# Shaping a minibinder for a flagellar export chaperone

The target is a flagellar export chaperone from Pseudomonadota.

Target sequence: MNSAQTLMTYDAILAITGKMLAAAQNNKWDQLILLEQECRKLTDLLIKHDPEPILDKELLQKKVKIINQILADDAQIKAITEPWMIKLQDMLNANGHTRNLQHAYQPINNM

Starting binder: MMTEALKELKEVFIIIFKLIRGGFFSDEEKKQFDDIKEEVKEAFGLSDEEFEKLLDEARAEVERRLAKYLQ

This is the structural model for those sequences.
Amino acid sequence: MNSAQTLMTYDAILAITGKMLAAAQNNKWDQLILLEQECRKLTDLLIKHDPEPILDKELLQKKVKIINQILADDAQIKAITEPWMIKLQDMLNANGHTRNLQHAYQPINNM
Amino acid sequence: MMTEALKELKEVFIIIFKLIRGGFFSDEEKKQFDDIKEEVKEAFGLSDEEFEKLLDEARAEVERRLAKYLQ
């Protein structure tokens, strides 16, 4: 996979993560699931084809910028989806149950 | 009132099952969900049969909504 194909693939991933964020913000969970499946196909292409290192400084800066935007979208999506797991814990606390949960601190993997 | 609480619980399970299906939760988070499920059953005073029926209804609703969207 050459540098141009690699950048186009990252751009396509970013377009999908933008749509995923909009879907999550609008509670369109079925759309979010299908968009994630499309996103995974593109990330799998990057892994399978093992792109060559980008040596051109300008193209590398574009790649880094795109990846940072993807990570920002992913972080916002996680901020919307993670509280649904906590919702159950909140319902338990309202009934007087206390659970010693170790909330995962873990930052989201880039890829 | 209990009916409204059970409806809310079912909707929360529907959304969580959708997000699990979409891969939005880690293996660690899925394990936490399994632990929380048992506590929720006890907190709502549900029998094993009532709870499994609630979960089955939520799973079926996920499949129904996804099938409609794919049309």

All structures and binding outcomes here are computed predictions, not laboratory measurements.

## Helices 1 and 2 beside the target's Leu88

What happens with Ile16→Trp in the binder's helix 1?

Prediction: Binding is weaker than for the starting design. Ile16 rests against the target's Trp84, Met85 and Leu88, whereas the tryptophan variant cannot be placed reliably. Its double ring may be too bulky for this greasy spot. The starting design remains the current lead.

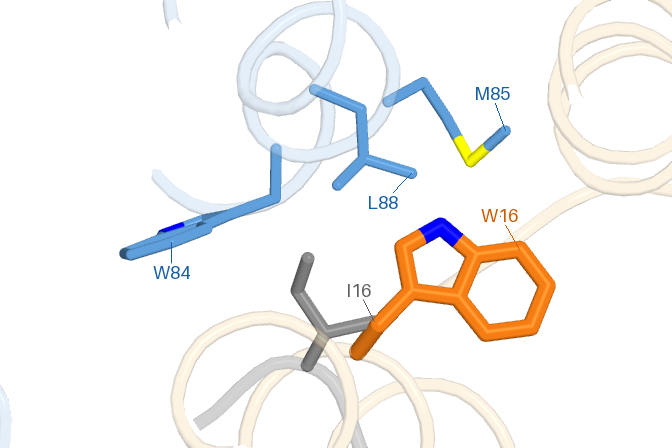
Ile16→Trp beside Trp84, Met85 and Leu88, with the old side chain gray, the new one orange and target residues blue. The close-ups each come from a single predicted structure, whose polar contacts are dashed; the discussion ignores those that don't recur across predictions.

What about Ile16→Leu + Ile36→Leu, in helices 1 and 2?

Prediction: The pair is expected to enhance affinity greatly. Leu16 keeps the target's Trp84 and Leu88 but releases Met85, while Leu36 adds Met85 and Gln89 to its contact with Leu88. Leucine branches farther from the backbone than isoleucine, which may fit this surface better, though neither change can take sole credit. This variant becomes the current lead.

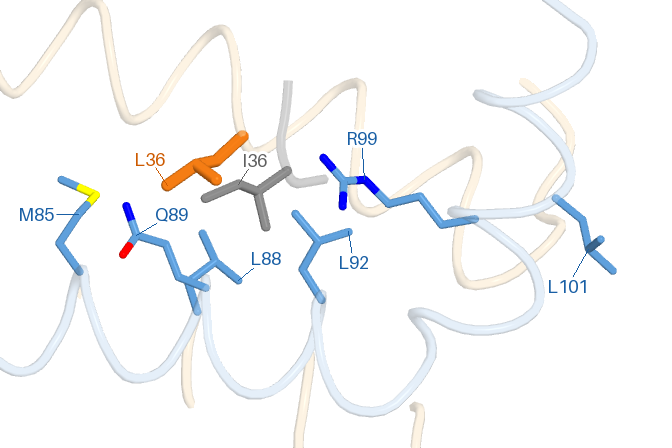
Ile36→Leu near the target's Met85, Leu88, Gln89 and Leu92.

## Helix 3 and the target's Trp29–Leu34 stretch

How does Arg65→Leu in helix 3 fare?

Prediction: It is far inferior to the current lead by the score. Arg65 only grazes the target's Asp30, yet with leucine the binding position becomes uncertain. Losing a positive charge near that acid could matter, but so faint a contact hardly explains the drop.

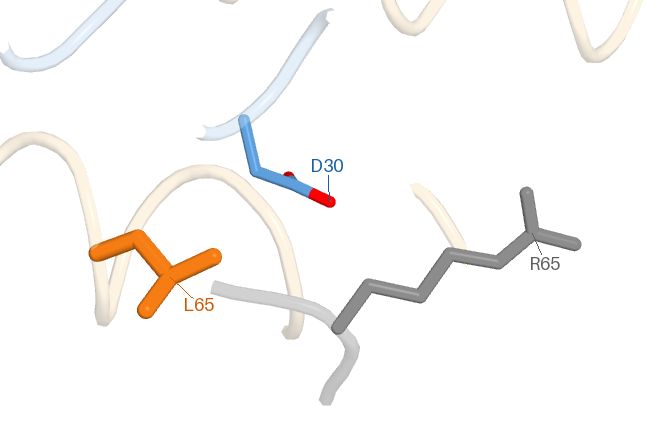
Arg65→Leu near the target's Asp30, overlaid on the earlier design's pose.

What follows from Leu19→Phe + Tyr69→His, in helices 1 and 3?

Prediction: Binding is weaker. Phe19 meets the same target residues as leucine: Trp29, Thr81 and Trp84. The smaller His69 keeps the target's Asp30 and Leu34 but loses Gln31, while the binder's Leu66 picks up Ile33. Either crowding at 19 or thinner coverage at 69 could be responsible.

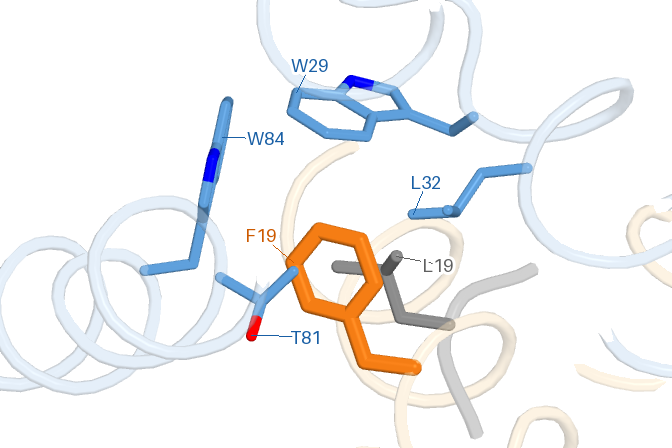
Leu19→Phe among the target's Trp29, Leu32, Thr81 and Trp84.

## The face toward the target's Leu88, Met91 and Leu92

What do Glu8→Leu + Phe13→Met do in helix 1?

Prediction: They are expected to reduce affinity sharply. In the current lead, Glu8 touches the target's Met91 and Phe13 touches Leu88; the variant has no dependable docking position. Both replacements are hydrophobic, which suggests that greasiness alone is not enough here.

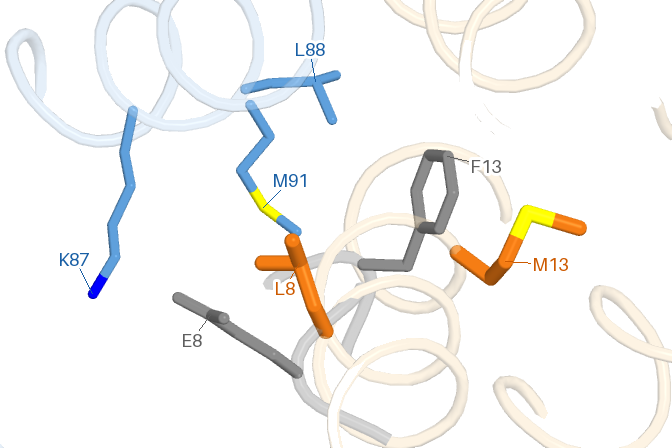
Glu8→Leu + Phe13→Met near the target's Lys87, Leu88 and Met91, overlaid on the earlier pose.

And Glu8→Gly + Leu16→Asn + Phe44→Leu, across helices 1 and 2?

Prediction: Binding is much weaker, and the modelled arrangement is unreliable. Glu8 had touched the target's Met91, Leu16 its Trp84 and Leu88, and Phe44 its Met91 and Asn95. Glycine can loosen a helix, asparagine brings a polar amide to an oily patch, and leucine offers less surface than phenylalanine. Any of these might contribute.

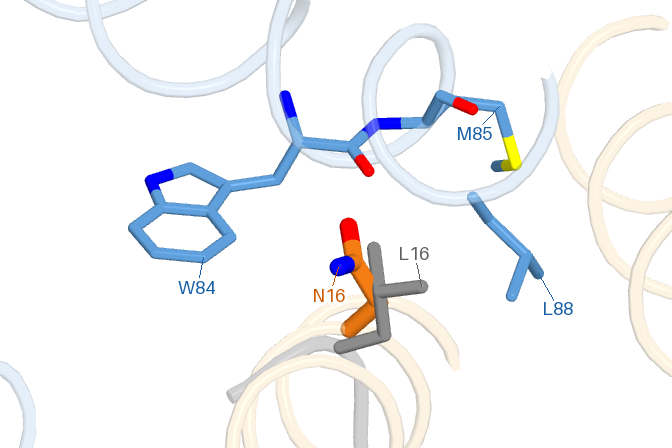
Leu16→Asn beside the target's Trp84, Met85 and Leu88, overlaid on the earlier pose.

How does helix 2 respond to Phe33→Tyr + Glu39→Asp + Val40→Ile?

Prediction: By the score, this variant is far inferior. The original trio covers the target's Met85, Leu88 and Leu92, but the new one yields no trustworthy complex. An added hydroxyl at 33, a shorter acid at 39 or extra bulk at 40 may disturb a close fit.

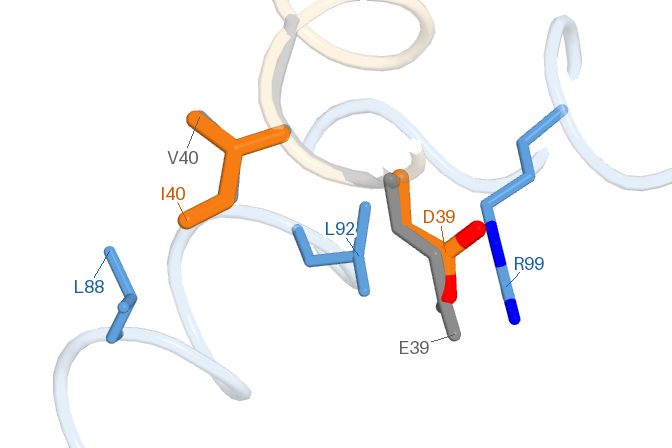
Glu39→Asp + Val40→Ile near the target's Leu88, Leu92 and Arg99, overlaid on the earlier pose.

## Helix 1 and the neighboring loop

What comes of Gly22→Ala + Phe25→Leu + Glu29→Asp, in and around the loop?

Prediction: A large reduction in affinity is expected. Gly22 only brushed the target, whereas Ala22 presses against its Leu32 and Ile33. Leu25 gives up phenylalanine's contacts with the target's Thr81 and Met85, and Asp29 still puts a negative charge near its Glu82. Some contacts are gained along helix 1, but the binder's Phe24 loses Glu36 and its Leu36 loses Met85 and Gln89. Poorer packing around the loop is a plausible cause.

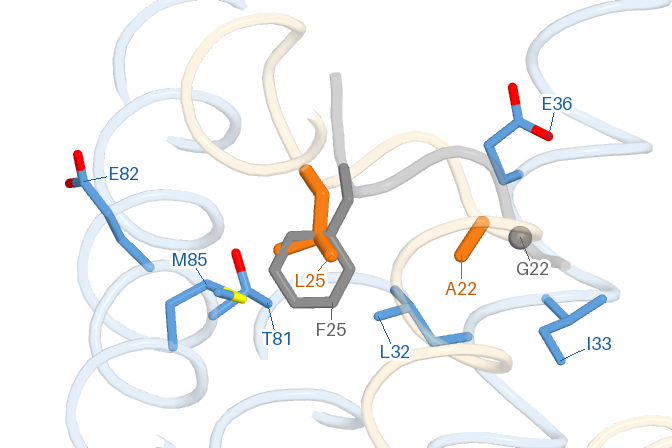
Gly22→Ala + Phe25→Leu with the target's Leu32, Ile33, Thr81 and Met85.

What does Glu8→Tyr do on its own?

Prediction: Binding is far weaker. Glu8 lies against the target's Met91, and with tyrosine the binder's placement is in doubt. Glutamate also formed a salt bridge with the target's Lys87 in the starting design, so its charge may be useful here.

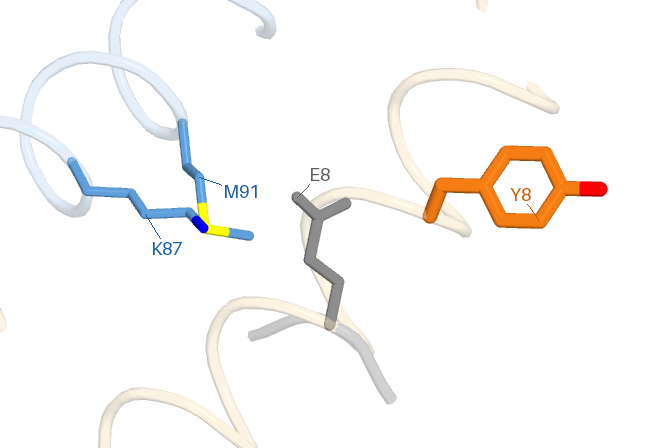
Glu8→Tyr near the target's Lys87 and Met91, overlaid on the earlier pose.

How do Ile15→Ser + Lys18→Phe in helix 1 compare?

Prediction: The pair is greatly inferior by the score. Ser15 stays against the target's Trp29 and Trp84 and adds a hydrogen bond to Trp29. Phe18 trades a salt bridge with the target's Asp30 for contact with Trp29 and Asp30, keeping Ile33. Elsewhere, the binder's Tyr69 gains a hydrogen bond, while its Leu36 and Leu70 each lose a partner. The contacts offer no clear explanation, though serine may be too small between two tryptophans.

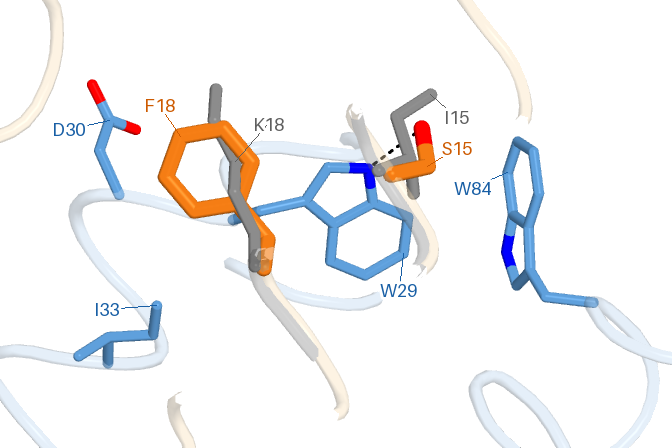
Ile15→Ser + Lys18→Phe beside the target's Trp29, Asp30, Ile33 and Trp84.

What about Leu9→Gln + Glu42→His + Leu66→Lys, one in each helix?

Prediction: Affinity is expected to fall steeply, and no reliable binding position emerges. Leu9 had touched the target's Met91 and Leu66 its Asp30, while Glu42 had no consistent partner. Making two leucines polar could harm the interface or the binder's own fold.

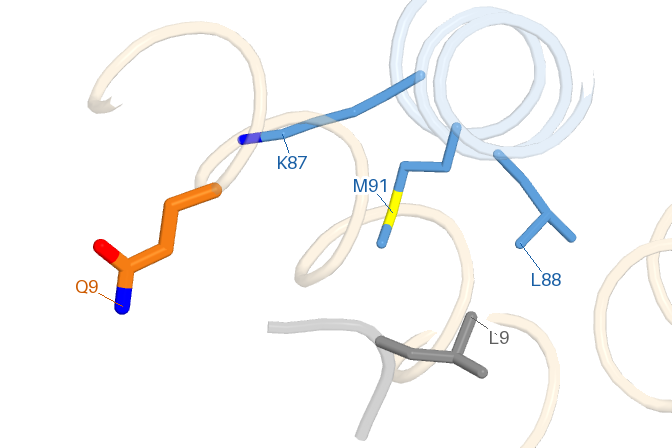
Leu9→Gln near the target's Lys87, Leu88 and Met91, overlaid on the earlier pose.

Where do Phe13→Trp + Leu16→Met + Gln32→Met, in helices 1 and 2, take the design?

Prediction: Binding is much weaker, with the complex poorly defined. Phe13 and Leu16 had shared the target's Leu88, with Leu16 also reaching Trp84; Gln32 made no lasting contact. A larger ring beside a more flexible chain may spoil that fit, although the effects cannot be separated.

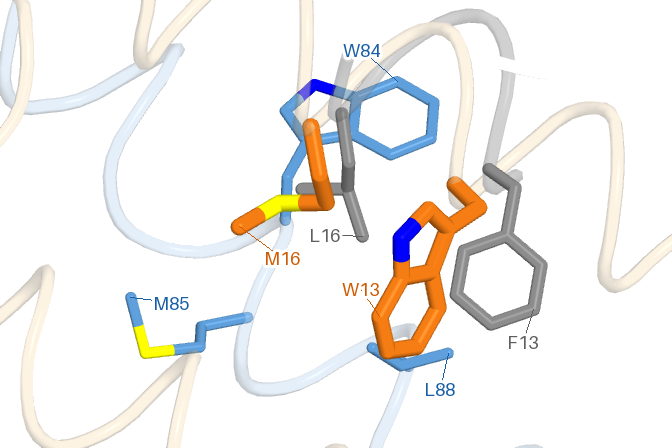
Phe13→Trp + Leu16→Met by the target's Trp84, Met85 and Leu88.

What is the effect of Glu8→Gln + Val12→Tyr + Leu19→Val along helix 1?

Prediction: The score rates this variant far inferior, and its docking is uncertain. In the current lead, Glu8 meets the target's Met91, Val12 nestles among Lys87, Leu88 and Met91, and Leu19 reaches Trp29, Thr81 and Trp84. Tyrosine may overfill one site and valine underfill another, while glutamine removes a charge.

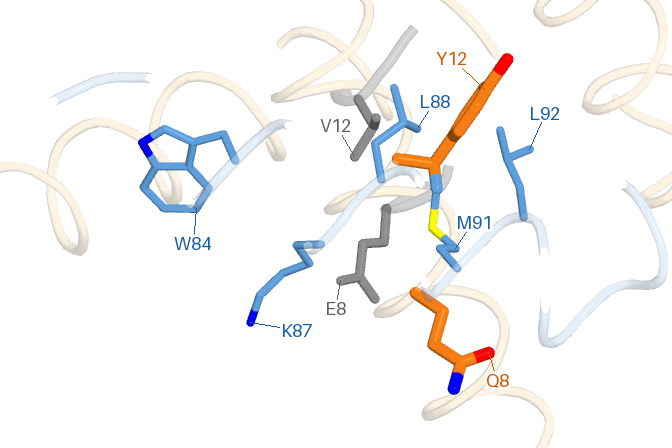
Glu8→Gln + Val12→Tyr near the target's Trp84, Lys87, Leu88 and Met91.

## Around the target's Asp30

What does Lys18→Phe do alone?

Prediction: It is expected to enhance affinity. Phe18 forfeits lysine's salt bridge but lays its ring against the target's Trp29, Asp30 and Ile33, a largely hydrophobic setting that probably suits it. Asp30 finds new binder partners, a salt bridge from Lys68 and a hydrogen bond from Tyr69, and the binder's Glu8 pairs with the target's Lys87. Contacts from the binder's Leu36, Tyr69 and Leu70 thin out.

This variant becomes the current lead. It also points to Ser15 as the liability in the earlier pairing.

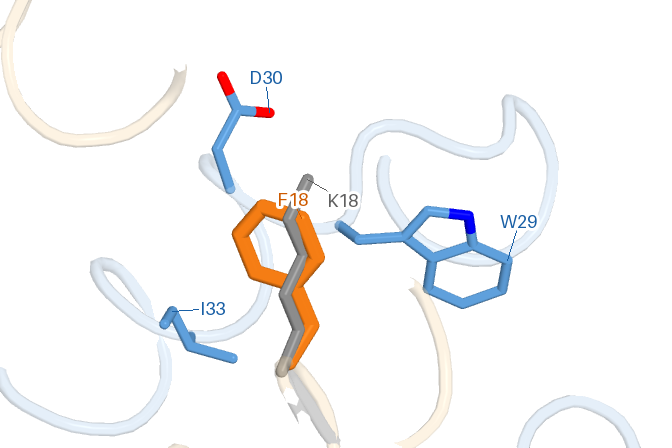
Lys18→Phe against the target's Trp29, Asp30 and Ile33.

How do Leu66→Asp + Tyr69→Lys in helix 3 fare?

Prediction: Binding is far weaker than for the new current lead. Asp66 abandons leucine's contacts with the target's Asp30 and Ile33. Lys69 keeps the target's Leu34 but loses tyrosine's contact and hydrogen bond with Asp30, and the binder's Lys68 loses its salt bridge too. The network around Asp30 unravels, perhaps partly because the new acid repels it.

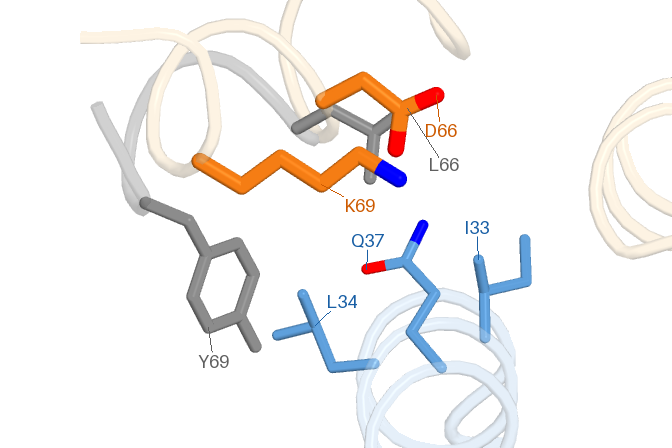
Leu66→Asp + Tyr69→Lys near the target's Ile33, Leu34 and Gln37, with the old binder overlaid on the new pose.

## The loop and the sites flanking it on helices 1 and 2

What happens with Phe44→Tyr in helix 2?

Prediction: Binding is about the same. Tyr44 preserves the contact with the target's Asn95 and adds a hydrogen bond to it. Such a bond may do little more than replace bonds to water. The change is not kept.

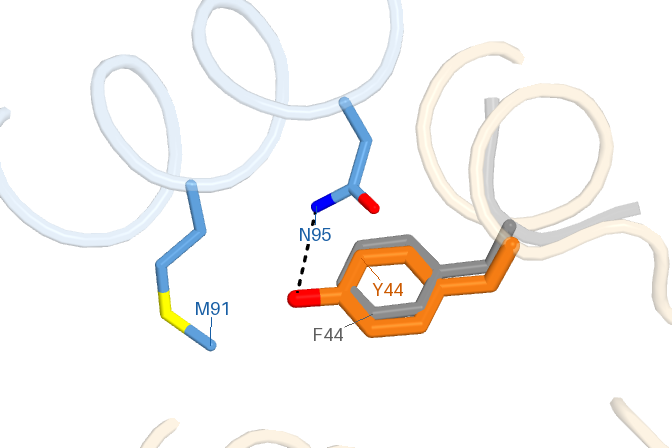
Phe44→Tyr near the target's Met91 and Asn95.

And Phe25→Leu by itself, in the loop?

Prediction: This change is expected to reduce affinity greatly. Phe25 reaches the target's Met85, whereas leucine makes no stable contact. The binder's Leu16 picks up Met85 as its Leu36 lets go. The same shifts appeared in the earlier variant containing Leu25, suggesting that the ring both covers Met85 and organizes nearby side chains.

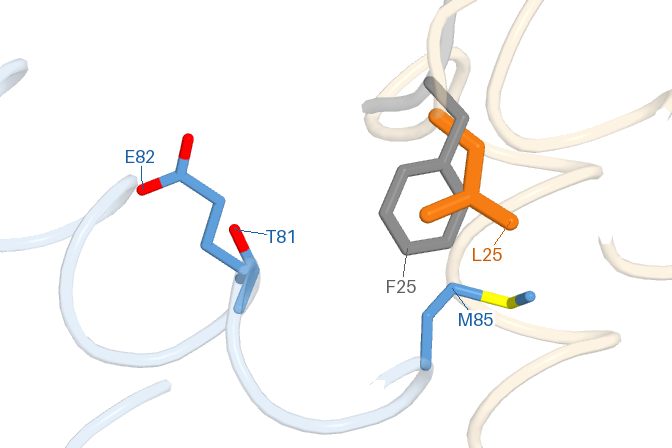
Phe25→Leu near the target's Thr81, Glu82 and Met85.

What about its neighbor, Phe24→Ala?

Prediction: It is far inferior by the score. Phe24 sits among the target's Met20, Leu32, Glu36 and Ile77. Alanine loses all of these, instead touching Thr81 and forming a backbone hydrogen bond to Lys78. That is apparently poor compensation for emptying a mostly hydrophobic pocket.

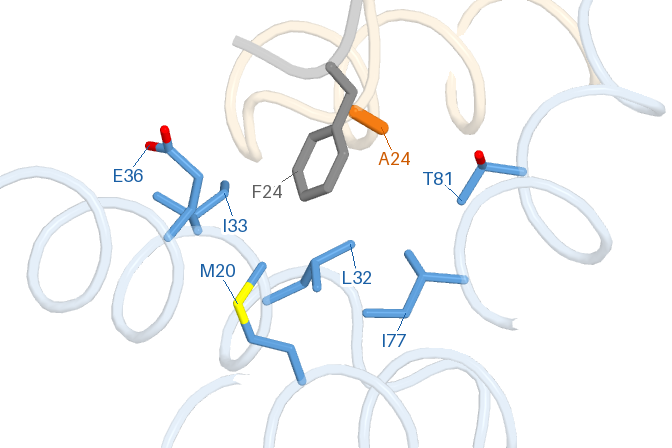
Phe24→Ala among the target's Met20, Leu32, Glu36, Ile77 and Thr81.

What results from Ile15→Thr + Val40→Ala + Phe44→Tyr, in helices 1 and 2?

Prediction: Binding is stronger, and this variant becomes the current lead. Thr15 hydrogen-bonds to the target's Trp29 while still touching Trp29 and Trp84; unlike serine, it retains a methyl group and isoleucine's branching. Ala40 releases the target's Leu88 but keeps Leu92, which Tyr44 now reaches alongside Asn95. The binder's Phe25 gains Thr81 and its Leu36 regains Gln89, while its Glu8 loses the salt bridge and its Glu39 leaves Leu92.

Tyr44 alone made little difference, so the gain probably involves Thr15, Ala40 or the combination.

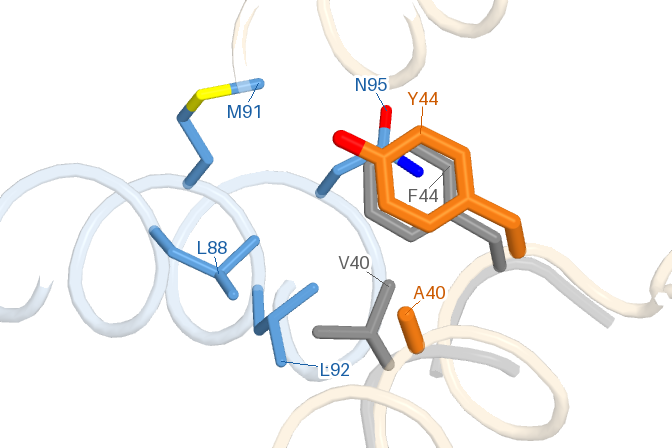
Val40→Ala + Phe44→Tyr by the target's Leu88, Met91, Leu92 and Asn95.

## What this target wants

That last variant is the best overall, with a confidently modelled interface and predicted binding far stronger than at the start. It carries Ile15→Thr + Ile16→Leu + Lys18→Phe + Ile36→Leu + Val40→Ala + Phe44→Tyr.

Final binder: MMTEALKELKEVFITLFFLIRGGFFSDEEKKQFDDLKEEAKEAYGLSDEEFEKLLDEARAEVERRLAKYLQ

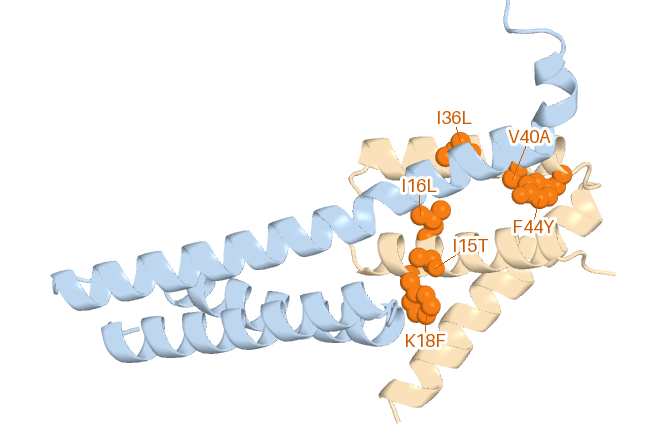
The final complex, with the target pale blue, the binder pale orange and side chains that differ from the start as orange spheres.

The predictions favor closely fitted hydrophobic side chains along the target's Trp84, Met85, Leu88, Met91 and Leu92. The binder supplies Leu9, Val12, Phe13, Leu16, Leu19, Phe33 and Leu36, followed by a small Ala40 and an aromatic Tyr44, although most were changed only in groups.

Single changes give the clearest guidance, favoring phenylalanine at binder position 18 against the target's Trp29 and Ile33, at 24 in the pocket by Met20 and Ile77, and at 25 over Met85. They also favor keeping the binder's Glu8 and Arg65, for less obvious reasons. Near the target's Trp29 and Asp30, the preferred design combines polar bonding and nonpolar contact through Thr15, with Leu66 and Tyr69 covering the edge.

The predictions argue against tryptophan at 16, serine at 15, smaller side chains at 24 or 25, and the charged pair Asp66 and Lys69. They do not reward an extra hydrogen bond that comes at the expense of a snug fit.